Side-chain swaps in an antibody against a DUF1398 protein

The surface this antibody covers on its target, a DUF1398 domain-containing protein, centres on a loop running into a helix. That stretch offers exposed backbone, several hydrophobic side chains and some negative charge, and the end of another helix lies alongside it. Every structure described here, and every gain, loss or lack of change in binding, is a computed estimate rather than a measurement.

The target sequence is: MFMSNQPTVKALHEIIERRSTGKTSFAEFLEELAAIGIIQYDIDVATGQATYKGGGSELKTEPQVNFVISNQFNRNKALETIANITLPFLDFLKEIANAGIITYTVNITEKKAIYMGVNGDQIVEPLKI

The starting heavy and light variable domains are: VH: QVQLQESGPGLVKPSETLSLTCTVSGFSINDGSWHWVRQAPGKGLEWLGVIYKNGLTKYNTPFTSRLTISVDTSKNQFSLKLSSVTAADTAVYYCARNDGQDIDHWGQGTLVTVSS VL: EIVLTQSPDFQSVTPKEKVTITCRASQSVVGFLHWYQQKPDQSPKLLIKHASTLESGIPSRFSGSGSGTDFTLTINSLEAEDAATYYCQQFGGTPLTFGQGTKLEIK

Computed backbone of the complex, before any changes:
């Protein structure tokens, strides 16, 4: 059960902090999330806000940026950006925003990333872990 | 052990093309992204650009018309060409590796002087 | 372009003194900020990665803090060998940018 008590929320914040300060790899980050019952998280592409979901509960991080989402979905541009895993994160968000992606989901359980376009189309990619 | 070494002419005439090569050892050029940074004498650090493993390049705005960064995978090298140089391009030029998160290795730097 | 502004530009410091250097970003870089030390005629040396993580081999008197737009490098009990120029650098997006530098000299 994803408890509302402070230890579970504290554990999630510590996992996020270790990842954001470069102390864990992406694979380690996902393992730590899974160990406390997180099954997926969503990224709002315009703001960088993450929503972590598990056990019927969710936790949102603070919005960090304010990018404009293109009103045109460009699949080829999105695929090109997604293929470049070494792109700086804010560039990554800005480029997929320019490709018309509004959210993406990291599904930890199914080991895939799901990118949702403004037109309702999606791109599904396996996680590189 | 990853090592980066810049090479090229130390003196370039105005209006010509500055050309440098960075030789990478200890890692494949396909593992990471590859940056050029320069520092004019007595000045701060200035990022010039990067080439990613998929061949995508990004250049700092003042250099978009003059700068080319390229990779030669067969020699495990990447290079910089800066056209139409002036005295303002006199600097120490560093190559650097980004491992996906951090610039974790820098070359020792090479001074390029632009003078007639 | 994300502009990084350091403060101060220059500081003359006494050994054992606590030194604080700030870096302000023109827009949020989240936690994608590094601190470098550069001594004369040397390549920059990574001190602090991801705003607060001490790089291996760096003395514990160095620490970093901050997120978003406001970042701080702290040197507790300055040593003579810490005389150098210090740069913040954001890696949230291209163009990657550096602060203008903070030069520390020993009194």
């Amino acid at each position: 059960m994803f408890m509302s008590n402070q230890p579970t929320v504290k554990a999630l914040h510590e996992i996020i902090e270790r990842r954001s300060t470069g102390k864990t790899s992406f694979a380690e980050f996902l393992e730590e999330l899974a160990a406390i019952g997180i099954i997926q998280y969503d990224i709002d592409v315009a703001t960088g806000q993450a929503t972590y979901k598990g056990g019927g509960s969710e936790l949102k991080t603070e919005p960090q940026v304010n990018f404009v989402i293109s009103n045109q979905f460009n699949r080829n541009k999105a695929l090109e950006t997604i293929a470049n895993i070494t792109l700086p994160f804010l560039d990554f968000l800005k480029e997929i925003a320019n490709a018309g992606i509004i959210t993406y989901t990291v599904n930890i359980t199914e080991k895939k990333a799901i990118y949702m376009g403004v037109n309702g189309d999606q791109i599904v990619e396996p996680l590189k872990i | 052990q990853v090592q980066l070494q810049e090479s090229g002419p130390g003196l370039v005439k105005p209006s010509e093309t500055l050309s440098l090569t960075c030789t990478v050892s200890g890692f494949s050029i396909n593992d990471g992204s590859w940056h050029w940074v320069r520092q004019a004498p007595g000045k701060g650090l200035e990022w010039l650009g990067v080439i990613y493993k998929n061949g995508l390049t990004k250049y700092n705005t003042p250099f978009t018309s003059r700068l080319t960064i390229s990779v030669d995978t067969s020699k495990n090298q990447f290079s910089l060409k800066l056209s139409s140089v002036t005295a303002a391009d006199t600097a120490v030029y560093y190559c650097a590796r980004n491992d996906g998160q951090d610039i974790d290795h820098w070359g020792q730097g090479t001074l390029v002087t632009v003078s007639s | 372009e994300i502009v990084l502004t350091q403060s101060p530009d220059f500081q003359s410091v006494t050994p054992k003194e606590k030194v604080t250097i700030t870096c302000r970003a023109s827009q949020s870089v989240v936690g994608f900020l590094h601190w470098y030390q550069q001594k004369p005629d040397q390549s920059p040396k990574l001190l602090i990665k991801h705003a607060s993580t001490l790089e291996s081999g760096i003395p514990s008197r160095f620490s970093g803090s901050g997120s978003g737009t406001d970042f701080t490098l702290t040197i507790n009990s300055l040593e003579a060998e810490d005389a150098a120029t210090y740069y913040c650098q954001q890696f949230g997006g291209t163009p990657l940018t550096f602060g203008q530098g903070t030069k520390l000299e020993i009194k």

Numbering runs sequentially along each chain and follows no antibody scheme. Antibody residues are marked heavy or light. Each design is built on the best so far, called the working design, and compared with it.

The first design combines heavy p.Ser33Tyr + heavy p.Lys53Met + light p.Ser28His. Both original heavy residues graze target Thr86, while light Ser28 just reaches target Gln64 and Leu90. With these swaps, the complex is predicted to form far less readily. No reliable binding arrangement emerges, so there are no new contacts to inspect. Large rings in place of serines may crowd the interface, but no single swap can be blamed.

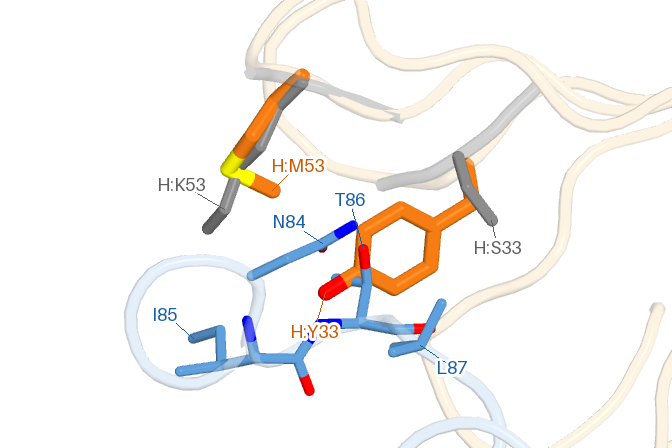
Heavy p.Ser33Tyr + heavy p.Lys53Met are laid onto the earlier pose near target Asn84 to Leu87, with old side chains gray, new ones orange and target residues blue. Only one of the repeated predictions is pictured each time, with dashes for its possible hydrogen bonds; only those that persist from model to model count as bonds in the text.

The swap light p.Gly93Asn adds a side chain in CDR-L3, the light chain's third binding loop, where the glycine brushes target Pro88, Leu90 and Asp91. Modeling suggests that the antibody loses much of its affinity. Its position on the target becomes uncertain, leaving the cause unexplained, and the start remains the working design.

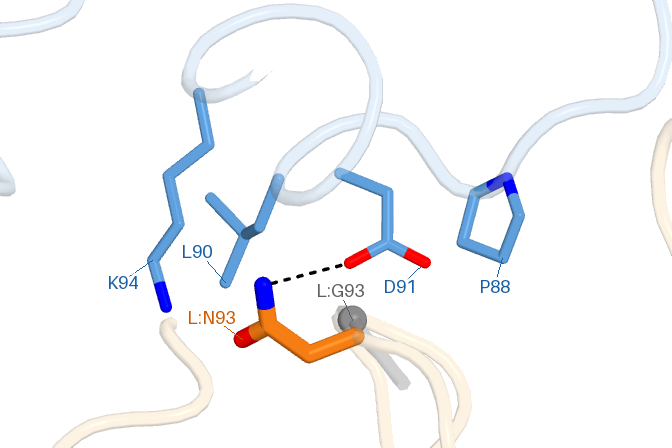
Light p.Gly93Asn is shown with target Pro88, Leu90, Asp91 and Lys94.

With light p.Gly93Thr, the same loosely engaged glycine becomes a threonine. For this variant, we'd expect binding to be far stronger than the working design's. The threonine hydrogen-bonds to target Asp91. Light Thr94 now rests against target Pro88, light Val30 reaches target Leu90, and heavy Leu56 replaces heavy Asn54 against target Asn84. Asparagine can also donate hydrogen bonds, so the difference probably lies in geometry, with threonine's short, branched side chain holding its hydroxyl where the carboxylate can use it. This becomes the working design.

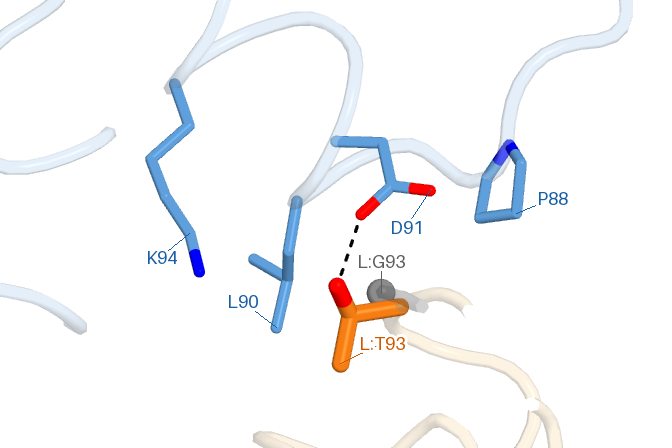
Light p.Gly93Thr is shown with target Pro88, Leu90, Asp91 and Lys94.

In the same loop, light p.Phe91Glu replaces a ring that only skims target Pro88. If you make this swap, predicted binding stays about where it is. The glutamate is just as loosely engaged, and some packing shifts elsewhere. The position seems to contribute little in this setting, and the phenylalanine stays.

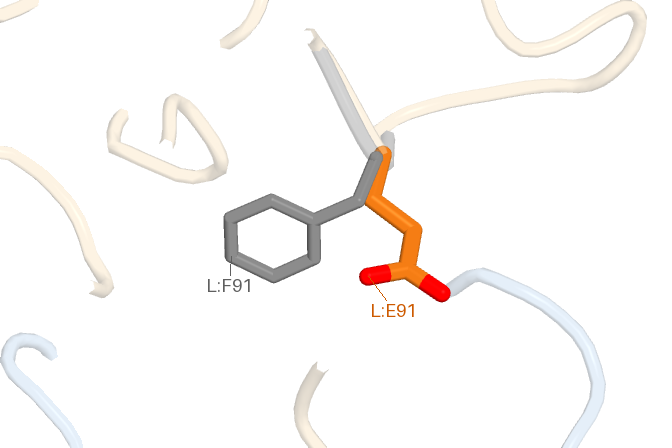
Light p.Phe91Glu is shown with no target residue close enough to draw.

The swap light p.Thr94Val alters a residue that lies against target Pro88 and hydrogen-bonds to target Asp91 through both backbone and side chain. This variant is predicted to be affinity-lowering. Valine keeps the backbone bond but loses the side-chain bond and the proline contact. It has nearly threonine's shape, with a methyl in place of the hydroxyl, so that missing hydroxyl is the likely cause. The threonine is kept.

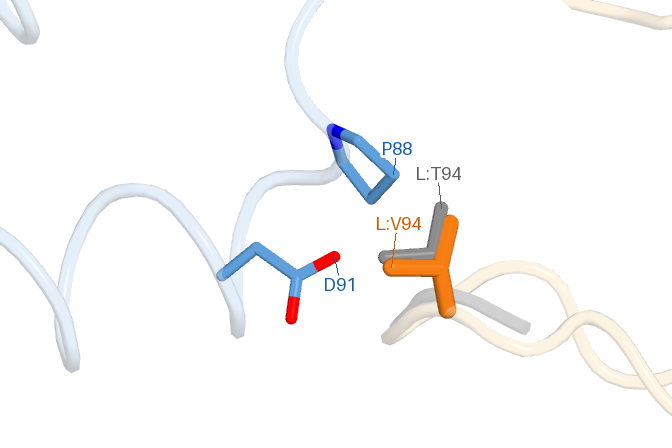
Light p.Thr94Val is shown beside target Pro88 and Asp91.

Next comes heavy p.Tyr52Lys + heavy p.Leu56Val + light p.Thr94Ile. Heavy Tyr52 lies against target Thr86 and Leu87, heavy Leu56 meets target Asn84, and light Thr94 holds target Pro88 and Asp91. The modelled complex forms much less readily. The lysine touches target Thr86 and bonds to its backbone, but the valine has no stable contact and the isoleucine lacks the side-chain bond to target Asp91. The salt bridge from heavy Lys58 to target Glu95 also disappears. These losses may add up, though their shares cannot be separated, and all the swaps are dropped.

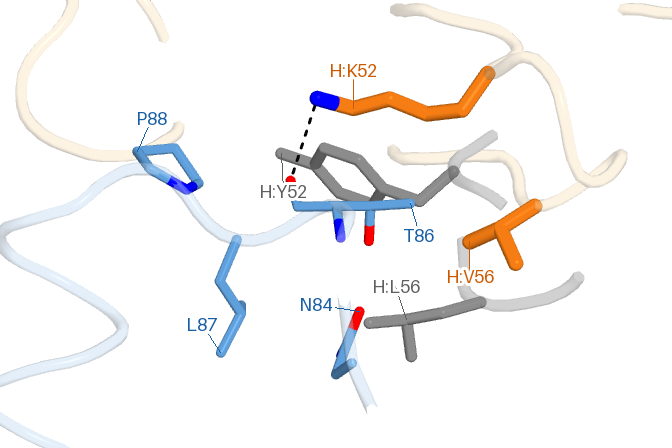
Heavy p.Tyr52Lys + heavy p.Leu56Val are shown with target Asn84, Thr86, Leu87 and Pro88.

On its own, heavy p.Tyr52Leu replaces that CDR-H2 ring beside target Thr86 and Leu87. Modeling suggests that the antibody roughly retains its affinity. Leucine keeps the contact with target Leu87, which hints that hydrophobic packing matters more here than the ring itself. With no clear gain, the tyrosine stays.

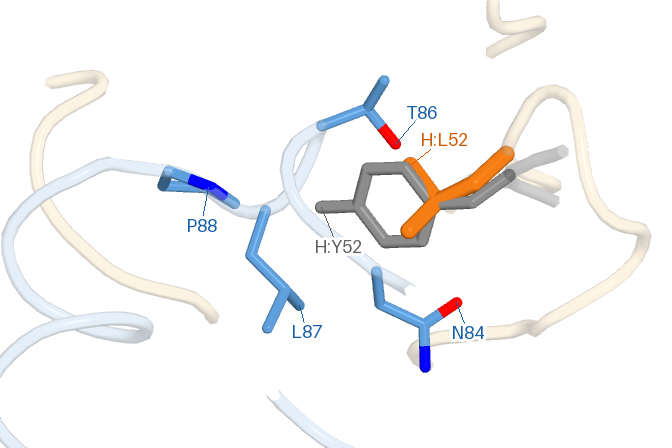
Heavy p.Tyr52Leu is shown with target Asn84, Thr86, Leu87 and Pro88.

The swap heavy p.Lys58Gln puts a neutral amide in place of the positive charge paired with target Glu95. We'd expect binding to be far weaker than the working design's. The variant cannot be placed on the target with any certainty. Glutamine cannot form a salt bridge, so the charge pair is plausibly an anchor, and the lysine is retained.

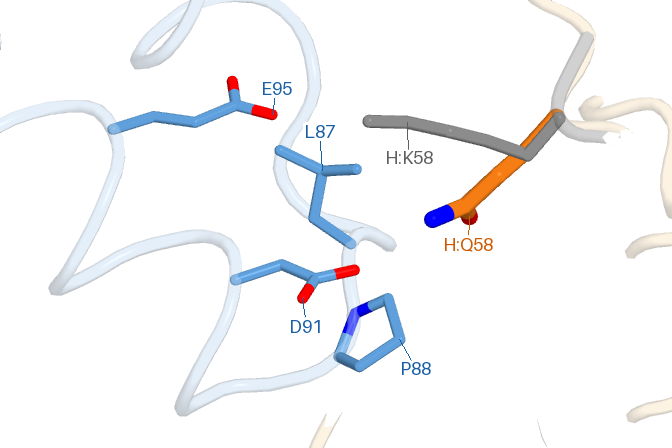
Heavy p.Lys58Gln is laid onto the earlier pose near target Leu87, Pro88, Asp91 and Glu95.

In CDR-H1, heavy p.Ser33Gly removes a side chain that has no lasting target contact in the working design. Make this swap and predicted binding goes up. The glycine only grazes target Thr86, but heavy Asn98 and heavy Gln101 gain hydrogen bonds to the backbone of target Thr86 and Leu87, respectively. Heavy Tyr52 also settles against target Asn84. Extra room or flexibility may let the neighbouring loops sit closer. The glycine is carried forward.

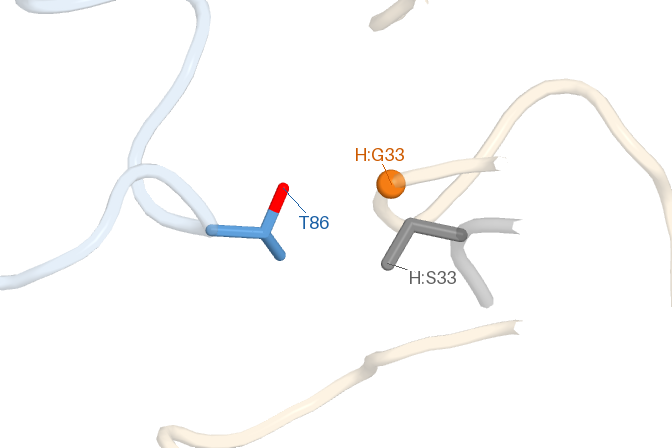
Heavy p.Ser33Gly is shown beside target Thr86.

Another design joins heavy p.Leu56Phe + light p.Thr53Glu + light p.Thr94Ser. Heavy Leu56 touches target Asn84, light Thr53 hydrogen-bonds to target Lys23 and the backbone of target Thr21, and light Thr94 engages target Pro88 and Asp91. The prediction flags a possible large loss of affinity. No dependable complex emerges to show why. A glutamate near a lysine looks attractive, and serine keeps a hydroxyl, but such pairings do not guarantee that a combination fits. None of these swaps is kept.

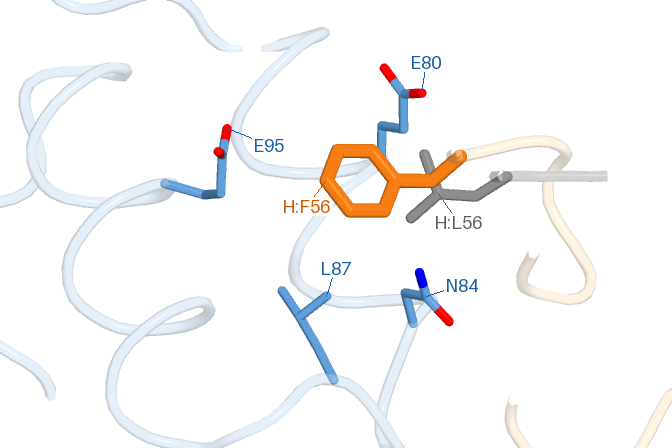
Heavy p.Leu56Phe is shown with target Glu80, Asn84, Leu87 and Glu95.

In CDR-H3, heavy p.Gln101Val changes a residue that bonds to the backbone of target Leu87 and Phe89 while lying against target Pro88 and Phe89. This variant is computed to be strongly affinity-lowering. Valine makes no persistent contact, probably because it has neither glutamine's reach nor its amide, which can both donate and accept hydrogen bonds. The glutamine stays.

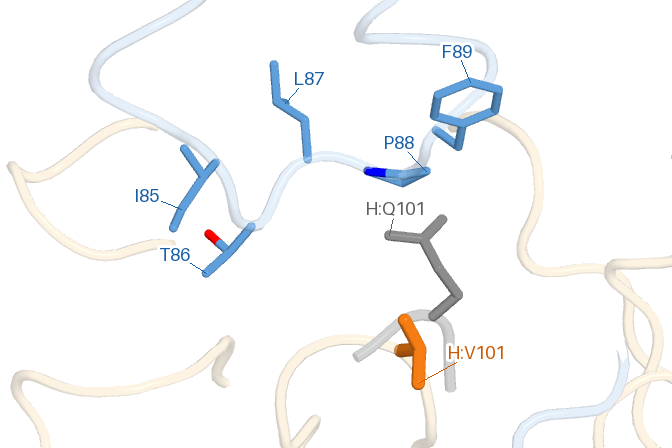
Heavy p.Gln101Val is shown along target Ile85 to Phe89.

The combination light p.Val30Leu + light p.Phe32Leu + light p.Lys49His spans CDR-L1 and the framework. Light Val30 meets target Gln64 and Leu90, light Phe32 rests on target Phe89, and light Lys49 skims target Thr21 and Gly22. With these swaps, the complex is predicted to form more readily. Light Leu30 adds target Phe89 to its contacts as light Leu32 draws back from it. Light His49 sits against target Gly22, and heavy Tyr52 gains a bond to the backbone of target Thr86. The redistributed packing may fit better, though no swap can take the credit alone. All three enter the working design.

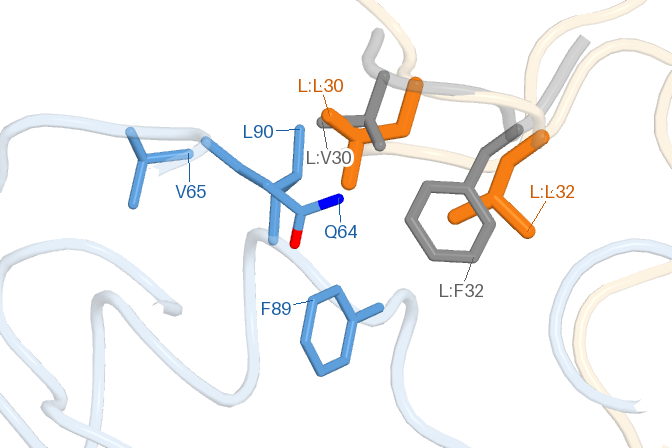
Light p.Val30Leu + light p.Phe32Leu are shown with target Gln64, Val65, Phe89 and Leu90.

The swap heavy p.Asp99Glu lengthens an acidic side chain that hardly reaches target Thr86. Modeling suggests that affinity is about unchanged. The glutamate remains on the fringe with the same charge, which may explain the tolerance, although heavy Tyr52 loses its bond to target Thr86. The aspartate stays.

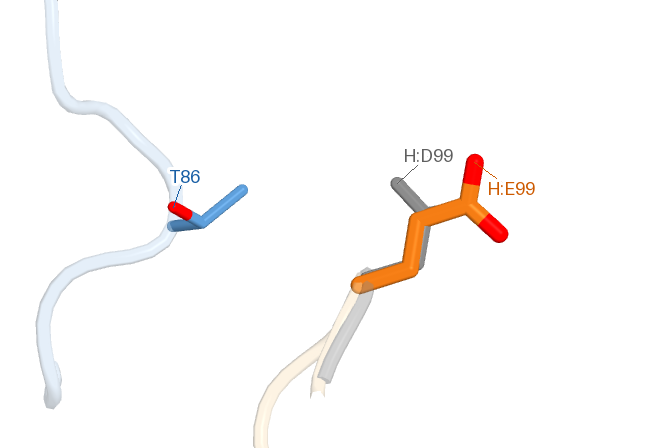
Heavy p.Asp99Glu is shown beside target Thr86.

With light p.Gly92Ile, a branched side chain goes onto a residue whose backbone hydrogen-bonds to that of target Leu90. We'd expect far weaker binding than the working design's. The backbone bond survives and isoleucine adds packing against target Leu90. However, heavy Gln101 loses its packing against target Pro88 and Phe89, and heavy Tyr52 loses its bond to target Thr86. The added bulk may shift the antibody at the heavy chain's expense, and the swap is dropped.

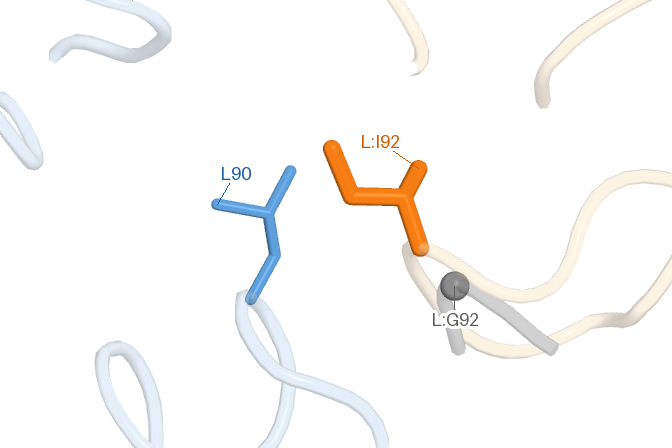
Light p.Gly92Ile is shown beside target Leu90.

The best design overall carries heavy p.Ser33Gly + light p.Val30Leu + light p.Phe32Leu + light p.Lys49His + light p.Gly93Thr, and is predicted to bind far better than the start.

Its sequence is: VH: QVQLQESGPGLVKPSETLSLTCTVSGFSINDGGWHWVRQAPGKGLEWLGVIYKNGLTKYNTPFTSRLTISVDTSKNQFSLKLSSVTAADTAVYYCARNDGQDIDHWGQGTLVTVSS VL: EIVLTQSPDFQSVTPKEKVTITCRASQSVLGLLHWYQQKPDQSPKLLIHHASTLESGIPSRFSGSGSGTDFTLTINSLEAEDAATYYCQQFGTTPLTFGQGTKLEIK

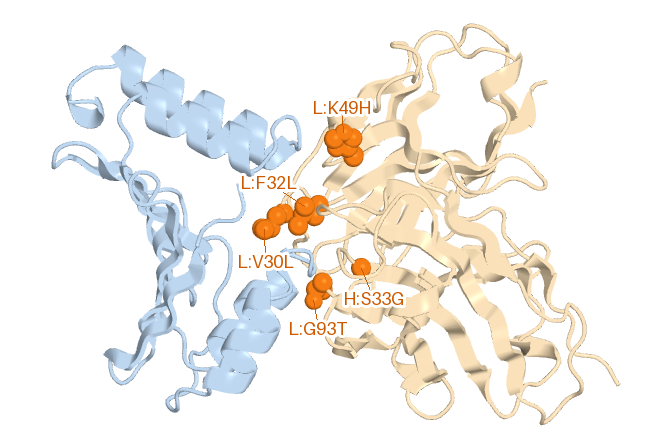
The whole final complex is shown with the target pale blue, the antibody pale orange and side chains that differ from the start as orange spheres.

The predictions favor a binder that places polar groups precisely along target Asn84 to Glu95. That means threonines at light 93 and 94 for target Asp91, lysine at heavy 58 for target Glu95, and a long amide at heavy 101 for the exposed backbone. Hydrophobic contacts surround them, with tyrosine or leucine serving at heavy 52. Leucines at light 30 and 32 and histidine at light 49 are favored as a set, while light 91 and heavy 99 tolerate the swaps tried.

The predictions also favor keeping heavy 33 and light 92 as glycines. They argue against neutralizing heavy 58, putting valine at heavy 101 or light 94, and treating asparagine as a substitute for threonine at light 93.